User: The target is a DUF4279 domain-containing protein from an unclassified Hahella, and the binder is a minibinder of 94 residues.
Target sequence: MEEGYYFCYMVSLRIIGDIEHFDEITKVVGVKPTYSHKKGDKRSPRSKPFERDVWIYKPEIDEHKPLAEHLDSLWATVSANVENIKALKEKLKVDIFCGYRSDCDHAGFDVPYQSLTIFQALEVPFSVSVIVIRPD
Starting binder sequence: MIEISEDGVTIELENGEVVDLDLKDLEELKEILSPDLPNADDPAIFARAKRKIAKFLYWILQKQGKVVSKKTTVDNVFDNLSDDVARRLIKRLR

Structure prediction before any mutation:
Amino acid sequence: MEEGYYFCYMVSLRIIGDIEHFDEITKVVGVKPTYSHKKGDKRSPRSKPFERDVWIYKPEIDEHKPLAEHLDSLWATVSANVENIKALKEKLKVDIFCGYRSDCDHAGFDVPYQSLTIFQALEVPFSVSVIVIRPD
Amino acid sequence: MIEISEDGVTIELENGEVVDLDLKDLEELKEILSPDLPNADDPAIFARAKRKIAKFLYWILQKQGKVVSKKTTVDNVFDNLSDDVARRLIKRLR
């Protein structure tokens, strides 16, 4: 870490709202969620209840791989179902979450335009959460 | 509240949010905190380490899909991470 910078990326497809049947979301998307929870459930007896149903799929890509690799994996997984996923937006929030974490406060990254197809196809914003954790 | 096991750590923040760290997460956090861990008893170093922990927990919450509200921020995580939980996590990593 201290001899060089690290860079971590992640991507997930998120479906959030009032999900009556999680199995129907899974069928629409074409993969099992990697994370989900139901409105009203609690993580522990003392925690606040979840406010929304959440269905998330995050590709199994090493987080040190470039953002494009994560996006390409997600696209390959869901591309056949794009129109059905897009239709979910009528009642649910559908978005793509991109994360970036580094110990460098003066770096950037690029994404080849071909790896941005999923955003156009689902008509969702390209949004990146940036977290910098400096050593000092 | 923090629960430590051989398989990882579960942290309950004061606002009820739960963060699960597996062994790989703990190894990564240990590396992030490596400059701090030897002298974490010093108040200034502890404060720096705690801020790093809060940022890392925020990253994990994002991966777990728990950051769906604009009220969930790094500052919010930091404010709800008690010093006792942070000290116990640091001890687990040393």
How does this starting design sit on the target?

Expert: Mostly through its second helix. Binder Trp59 lies at the centre, against target Cys8, Tyr9, Met10, Gly99, Tyr100, Arg101 and Ile131. Around it, binder Gln62 hydrogen-bonds to target Ser129, Lys63 pairs with target Glu63, and Lys52 and Lys55 reach backbone on the target's 132-135 stretch. From helix 1, binder Glu28 forms a salt bridge with target Arg101, though target Glu63 is also close. Binder Asp20, on a strand, pairs with target Arg43. These structures and rankings are all computed, not measured, and only experiments could confirm them.

User: Round 1 makes four substitutions in the binder: glutamate 28 to tyrosine, proline 35 to lysine, lysine 52 to arginine and tyrosine 58 to tryptophan. How does it fare?

Expert: It ranks far worse, so the starting design remains the incumbent. Glu28 had its salt bridge to target Arg101, Lys52 packed on target Ile133 and Pro135, and Tyr58 lay on target Ile131; Pro35 made only slight contact. The variant cannot be placed with confidence, so its new contacts are unknown. One likely factor is that tyrosine 28 has no negative charge to offer Arg101, but four changes came together.

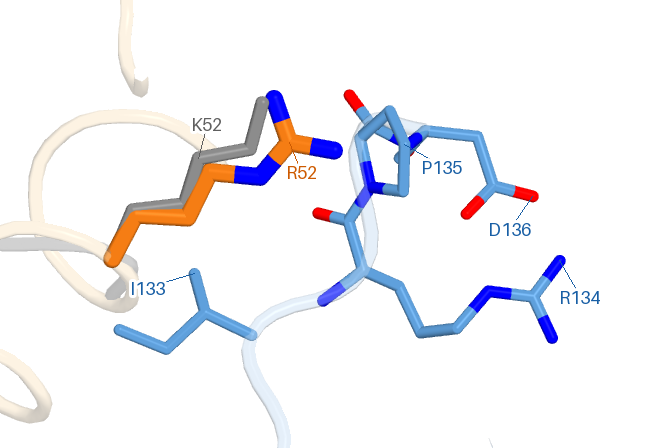
Lysine 52 to arginine, laid onto the earlier design's pose: old side chain gray, new one orange, and target Ile133, Arg134, Pro135 and Asp136 blue. Each close-up shows one of several predicted models, with close polar atoms joined by dashes; only those that persist from model to model count as bonds in the text.

User: Round 2 tries glutamate 12 to phenylalanine, on a binder strand, with tyrosine 58 to leucine, on helix 2. What happens?

Expert: Predicted affinity increases, and both substitutions carry forward in a new incumbent. Glu12 gives up a hydrogen bond to target Ser44 and its packing on Arg46, and Phe12 only grazes those two residues. Leu58 still packs on target Ile131, where binder Lys55 now joins it. An apolar leucine against isoleucine is a reasonable match, but the contacts don't show which substitution helps.

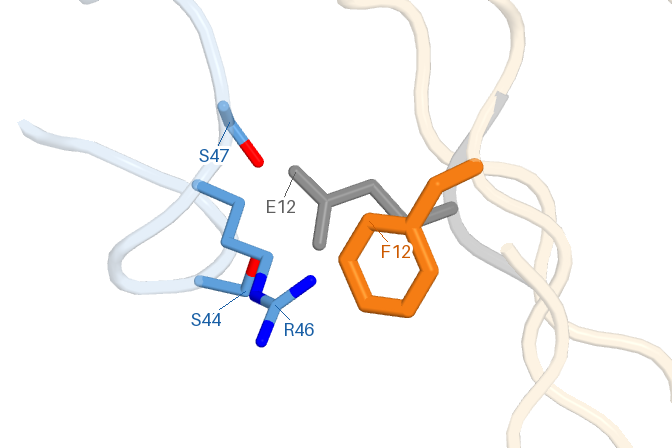
Glutamate 12 to phenylalanine, near target Ser44, Arg46 and Ser47.

User: Round 3 changes phenylalanine 56 to arginine and valine 68 to alanine. Better or worse than the incumbent?

Expert: Far worse; the incumbent stands. Phe56 had packed on target Arg101 and Val68, in a loop near the binder's end, on target Ile16. No reliable placement emerges for the pair. Arginine 56 would bring a positive charge towards Arg101, which probably counts against it, while alanine 68 offers Ile16 less surface.

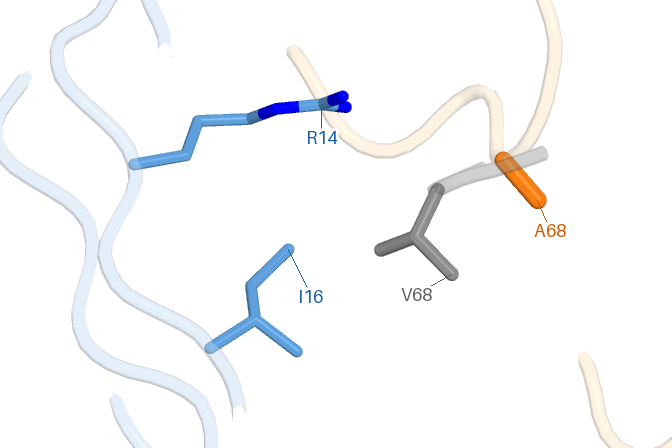
Valine 68 to alanine, near target Arg14 and Ile16.

User: In round 4, proline 35 becomes methionine, lysine 52 leucine, glutamine 64 glutamate and valine 68 leucine. What is the prediction?

Expert: Strongly deleterious, so none of the four is kept. Lys52 had paired packing on target Ile133 and Pro135 with a hydrogen bond to the backbone of Pro135. Leucine cannot make that bond, a plausible part of the loss. Val68 had packed on Ile16, while Pro35 and Gln64 made only marginal contact. The variant's own pose is too uncertain to read.

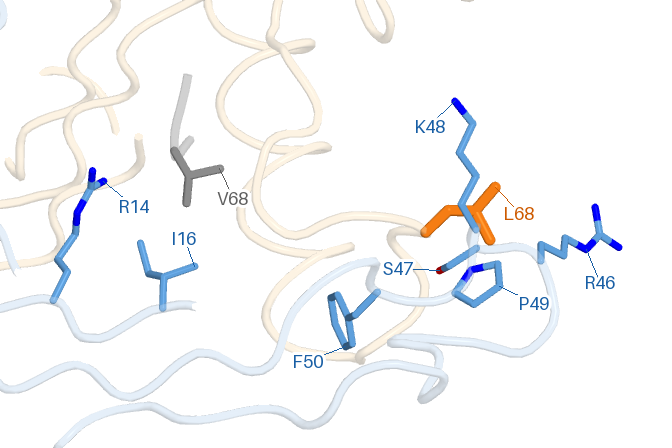
Valine 68 to leucine, laid onto the earlier design's pose, with target Arg14, Ile16, Arg46, Ser47, Lys48, Pro49 and Phe50.

User: Round 5 puts leucine at two helix 2 positions, replacing lysine 52 and glutamine 62. Does that pay off?

Expert: No, it scores far below the incumbent, which is unchanged. Gln62 packs on target Met10 and Phe97 and hydrogen-bonds to Ser129; Lys52 bonds to the Pro135 backbone. Leucine can form neither side-chain hydrogen bond, which may explain the drop, although the model gives no dependable view of the variant's contacts.

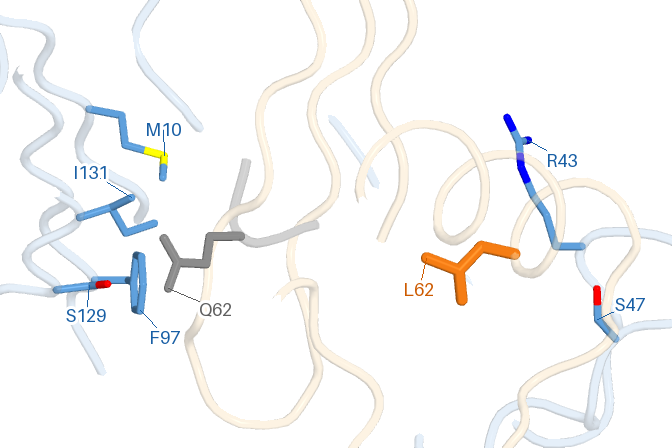
Glutamine 62 to leucine, laid onto the earlier design's pose, with target Met10, Arg43, Ser47, Phe97, Ser129 and Ile131.

User: Round 6 stays on helix 2: arginine 48 to glutamine, lysine 55 to arginine, phenylalanine 56 to tryptophan and lysine 63 to phenylalanine. And the outcome?

Expert: This set is predicted to diminish binding heavily, and the incumbent holds. Lys63 had a salt bridge with target Glu63 and packed on Met10. Phenylalanine has no charge to answer Glu63, a probable cost. Arg48 had packed on target Asp136, Phe56 on Arg101, and Lys55 on Ile131 and Ile133 while bonding to the Val132 backbone. What replaces those contacts can't be said with confidence.

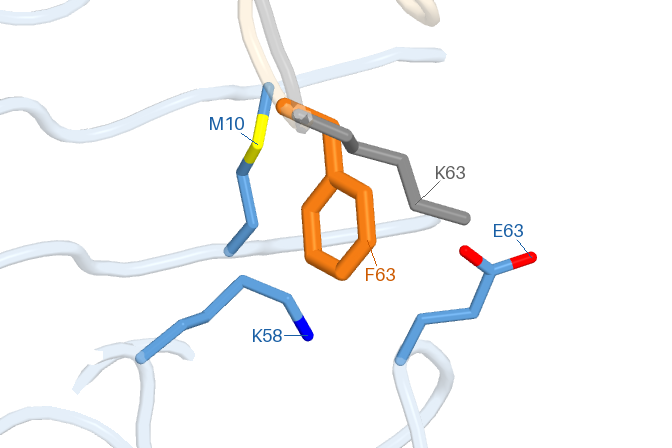
Lysine 63 to phenylalanine, laid onto the earlier design's pose, with target Met10, Lys58 and Glu63.

User: For round 7, the substitutions are lysine 52 to tyrosine, leucine 58 to alanine, glutamine 62 to asparagine and valine 68 to methionine. How do they rank?

Expert: Far worse than the incumbent, which keeps its lysine, leucine, glutamine and valine. Leu58 had covered target Ile131, and alanine is much smaller, so lost apolar contact is a fair guess. Asparagine 62 is polar like glutamine but shorter, and may not serve both Ser129 and the Met10-Phe97 surface. The pose is unsettled, so the blame can't be divided.

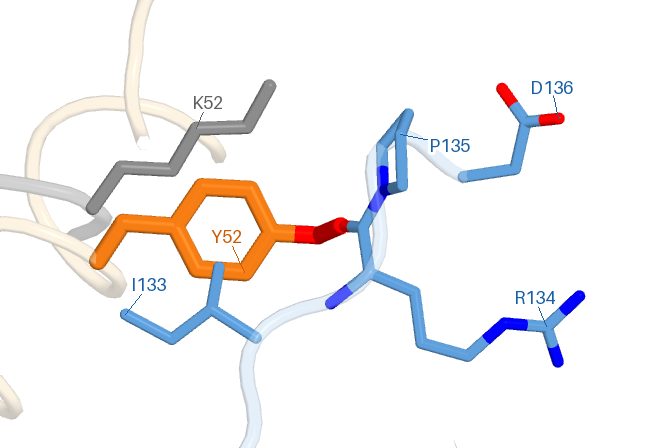
Lysine 52 to tyrosine, near target Ile133, Arg134, Pro135 and Asp136.

User: Round 8 pairs glutamine 62 to threonine with glutamine 64 to glutamate. What do the predictions say?

Expert: Predicted affinity decreases sharply, and the incumbent stays. Here the contacts can be read. Threonine 62 still packs on target Phe97 but loses Met10 and the hydrogen bond to Ser129, probably because it is too short. Glutamate 64 brushes target Tyr35 and Ile56, little different from the glutamine before it.

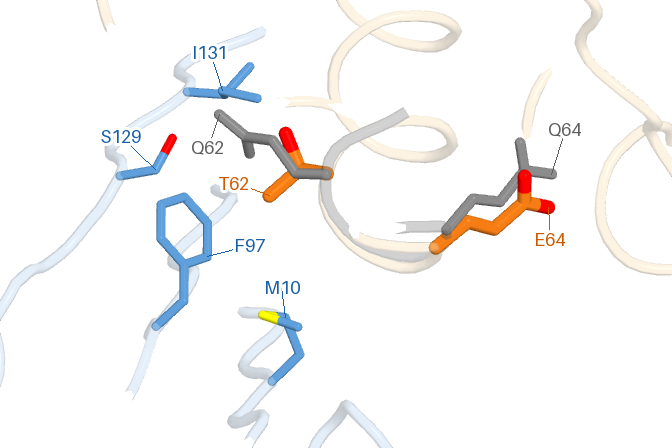
Glutamine 62 to threonine and glutamine 64 to glutamate, with target Met10, Phe97, Ser129 and Ile131.

User: Round 9 combines phenylalanine 12 to glutamine, aspartate 36 to leucine, glutamine 64 to leucine and glycine 65 to valine. Where does that land?

Expert: Far below the incumbent, so Phe12 and the other three residues remain. All four touched the target only lightly: Phe12 at Ser44 and Arg46, Asp36 at Pro135, Gln64 at Tyr35, and Gly65 at Val54 and Ile56. With no trustworthy pose for the variant, those slight contacts don't explain so large a drop.

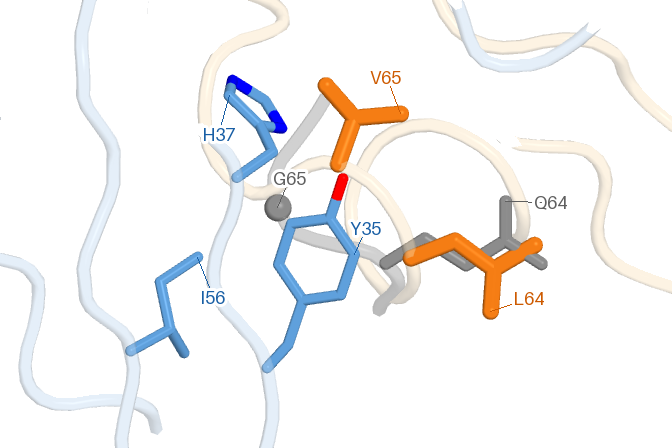
Glycine 65 to valine and glutamine 64 to leucine, laid onto the earlier design's pose, with target Tyr35, His37 and Ile56.

User: Round 10 swaps lysine 55 for valine and valine 67 for tyrosine. Is that an improvement?

Expert: It is predicted to be strongly deleterious; neither swap is kept. Valine 55 still packs on target Ile131 and Ile133, but the lysine's hydrogen bond to the Val132 backbone is gone. Position 67 loses the bond its own backbone made to target Arg14, and tyrosine only skims that residue. Two lost hydrogen bonds plausibly contribute.

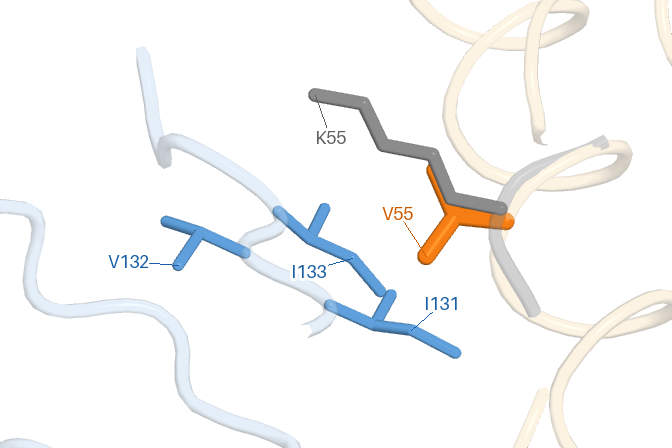
Lysine 55 to valine, near target Ile131, Val132 and Ile133.

User: Round 11 has asparagine 15 to leucine and glutamate 28 to tryptophan. What is the result?

Expert: It ranks far worse, and the incumbent is untouched. Asn15, in a loop, had only slight contact with target Lys48. Glu28 had its salt bridge to Arg101, and tryptophan, like the tyrosine of round 1, carries no negative charge. That loss is the likelier problem, though the variant has no clear placement to check it against.

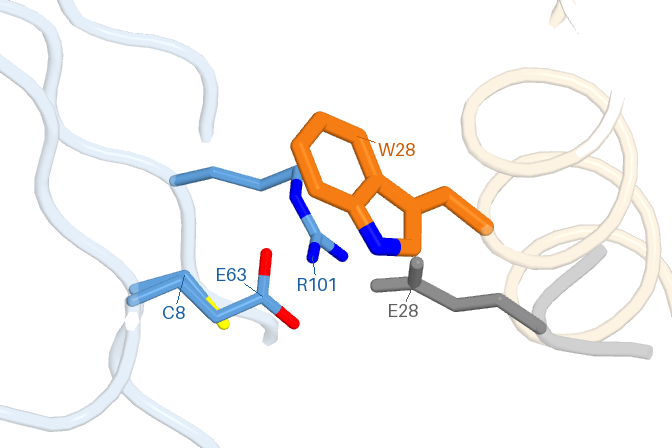
Glutamate 28 to tryptophan, near target Cys8, Glu63 and Arg101.

User: Round 12 takes proline 35 to leucine, lysine 52 to glutamine, leucine 58 to methionine and glutamine 62 to phenylalanine. Does the incumbent survive?

Expert: Yes; this variant scores below it, though by less than the other losing sets. Leucine 35 now packs on target Pro135, glutamine 52 keeps Ile133 and bonds to the Arg134 backbone, methionine 58 keeps Ile131, and Arg48 gains a bond to the Pro135 backbone. Against that, phenylalanine 62 packs on Phe97, Ser129 and Ile131 but cannot hydrogen-bond to Ser129 through its side chain, and Lys63 no longer packs on Met10. The missing polar contact may outweigh the gains.

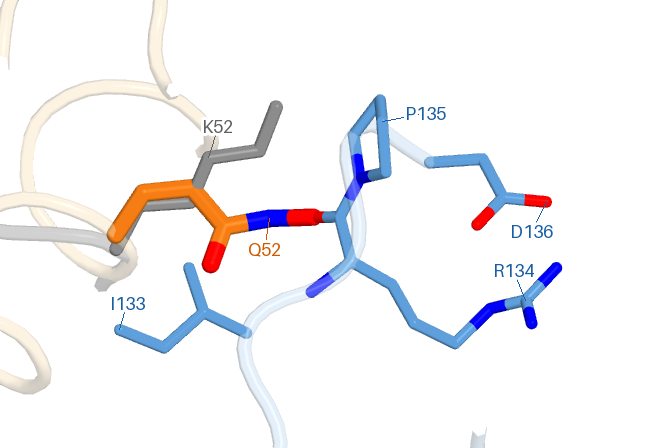
Lysine 52 to glutamine, near target Ile133, Arg134, Pro135 and Asp136.

User: Round 13 replaces isoleucine 32 with tyrosine and phenylalanine 56 with leucine. What follows?

Expert: A large predicted loss, leaving the incumbent in place. Yet tyrosine 32 keeps its packing on target Ile133, adds Tyr6, and hydrogen-bonds to Tyr6 and Arg101. Leucine 56 trades Arg101 for Ile133. On paper that looks like a gain in contacts, so they don't explain the ranking.

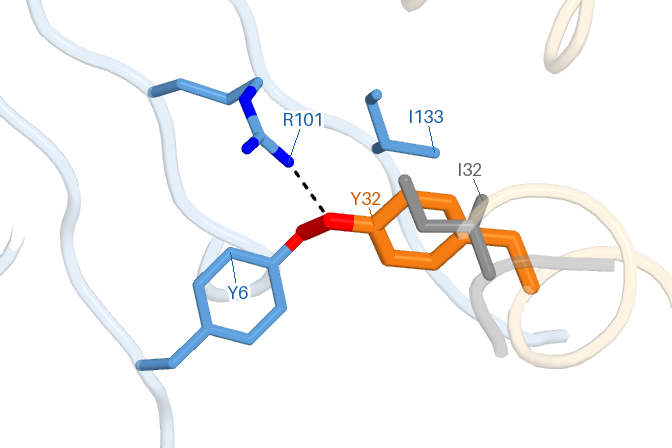
Isoleucine 32 to tyrosine, near target Tyr6, Arg101 and Ile133.

User: Round 14 alters glutamate 28 to lysine, lysine 52 to tyrosine, phenylalanine 56 to glycine and leucine 58 to phenylalanine. And this one?

Expert: Binding is predicted to diminish greatly, so all four revert. Lysine 28 would set a positive charge where Glu28 had paired with target Arg101, and that repulsion is a sensible suspect. Glycine 56 also has no side chain to pack on Arg101. The computed pose is too doubtful to separate the effects.

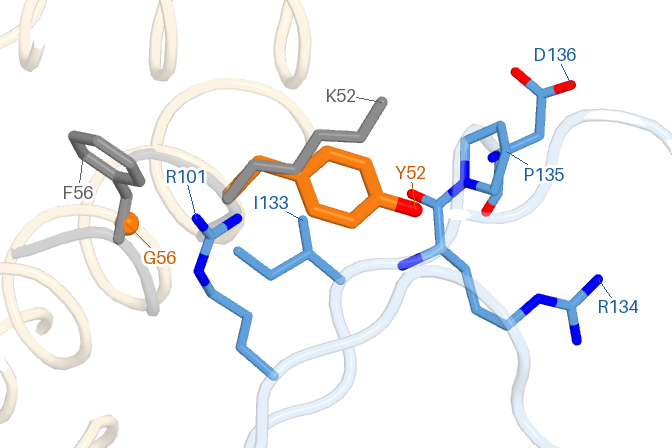
Lysine 52 to tyrosine and phenylalanine 56 to glycine, laid onto the earlier design's pose, with target Arg101, Ile133, Arg134, Pro135 and Asp136.

User: Round 15 makes methionine 1 to glycine, threonine 10 to valine, lysine 66 to tyrosine and serine 69 to aspartate. How does it compare?

Expert: It ranks better, and all four substitutions join a new incumbent. Lys66 had sat near target Arg43, positive beside positive. Tyrosine 66 removes that clash of charge, packs on Tyr35 and Arg43, and hydrogen-bonds to Arg43, which probably helps. The set also loses Met1's packing on Arg46 and Val67's backbone bond to Arg14. Positions 10 and 69 have no steady contact before or after.

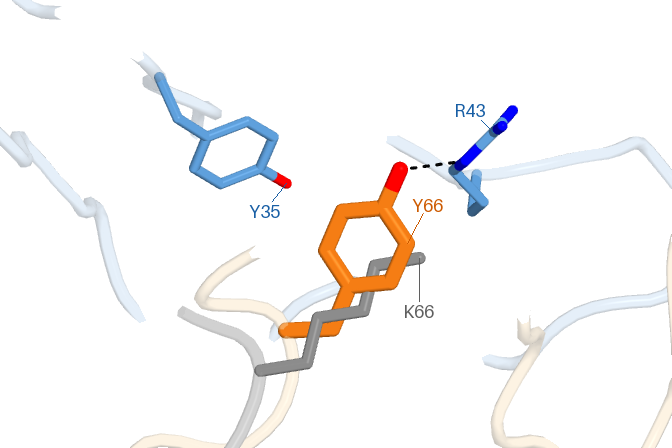
Lysine 66 to tyrosine, near target Tyr35 and Arg43.

User: Round 16 builds on that with glutamate 17 to aspartate, aspartate 36 to glutamine, phenylalanine 56 to tyrosine and leucine 61 to methionine. What is predicted?

Expert: The set is predicted to be beneficial, and all four are carried forward. Aspartate 17 keeps the salt bridge to target Lys48, and glutamine 36 gains a hydrogen bond to the Asp136 backbone, a likely contributor. Binder Gly16 also bonds backbone to backbone with Lys48, and Pro35 packs on Asp136. In exchange, tyrosine 56 touches Arg101 and Ile133 only lightly, Phe12 leaves Ser44, Lys52 loses its bond to the Pro135 backbone, and Lys63 stops packing on target Lys58. Residue 61 has no steady contact either way.

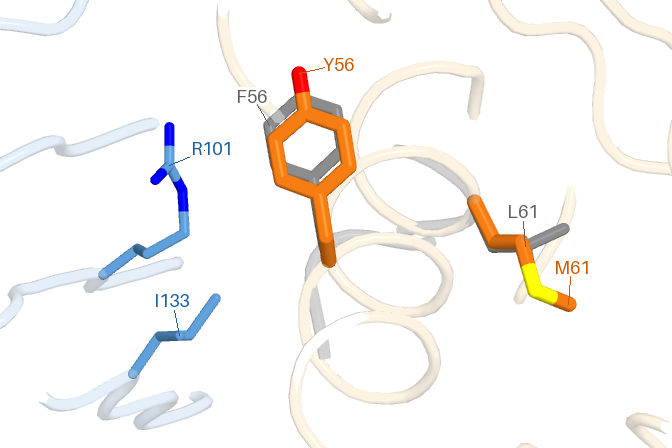
Phenylalanine 56 to tyrosine and leucine 61 to methionine, near target Arg101 and Ile133.

User: So which design ends up best overall?

Expert: The round 16 design, which combines the substitutions of rounds 2, 15 and 16 and ranks far better than the start.
Final binder sequence: GIEISEDGVVIFLENGDVVDLDLKDLEELKEILSPQLPNADDPAIFARAKRKIAKYLLWIMQKQGYVVDKKTTVDNVFDNLSDDVARRLIKRLR

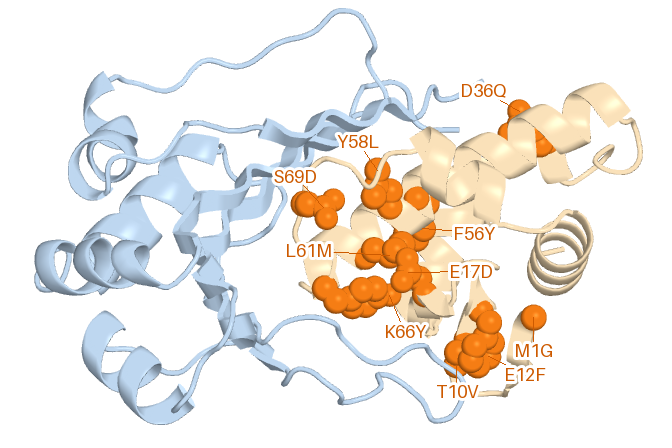
The whole final complex, target pale blue and binder pale orange, with side chains that differ from the start as orange spheres.

User: What does this target want from a binder?

Expert: The predictions favor a helix with a large aromatic at its centre: Trp59 has the broadest contacts, though no round tests it. Beside it, they favor leucine at 58 against target Ile131; tryptophan, alanine, methionine and phenylalanine all sat in losing sets. Position 62 seems to need a long polar side chain that reaches Ser129, as leucine, asparagine, threonine and phenylalanine all came with losses.

Charge should match the target. Keep a negative residue at 28 for Arg101, a positive one at 63 for Glu63, and acids at 17 and 20 for Lys48 and Arg43. Lysines at 52 and 55 suit the backbone and isoleucines of the 131-135 edge, and every replacement tried there lost. Valine suits 68, where smaller and larger apolar residues both came with losses. Tyrosine at 66 and glutamine at 36 look favorable, but each arrived in a group, so their own shares are unproven.

What to avoid is placing positive charge next to Arg101 or Arg43, or giving up buried hydrogen bonds and salt bridges for purely apolar side chains. Round 13 adds a caution: more contacts do not guarantee a better prediction.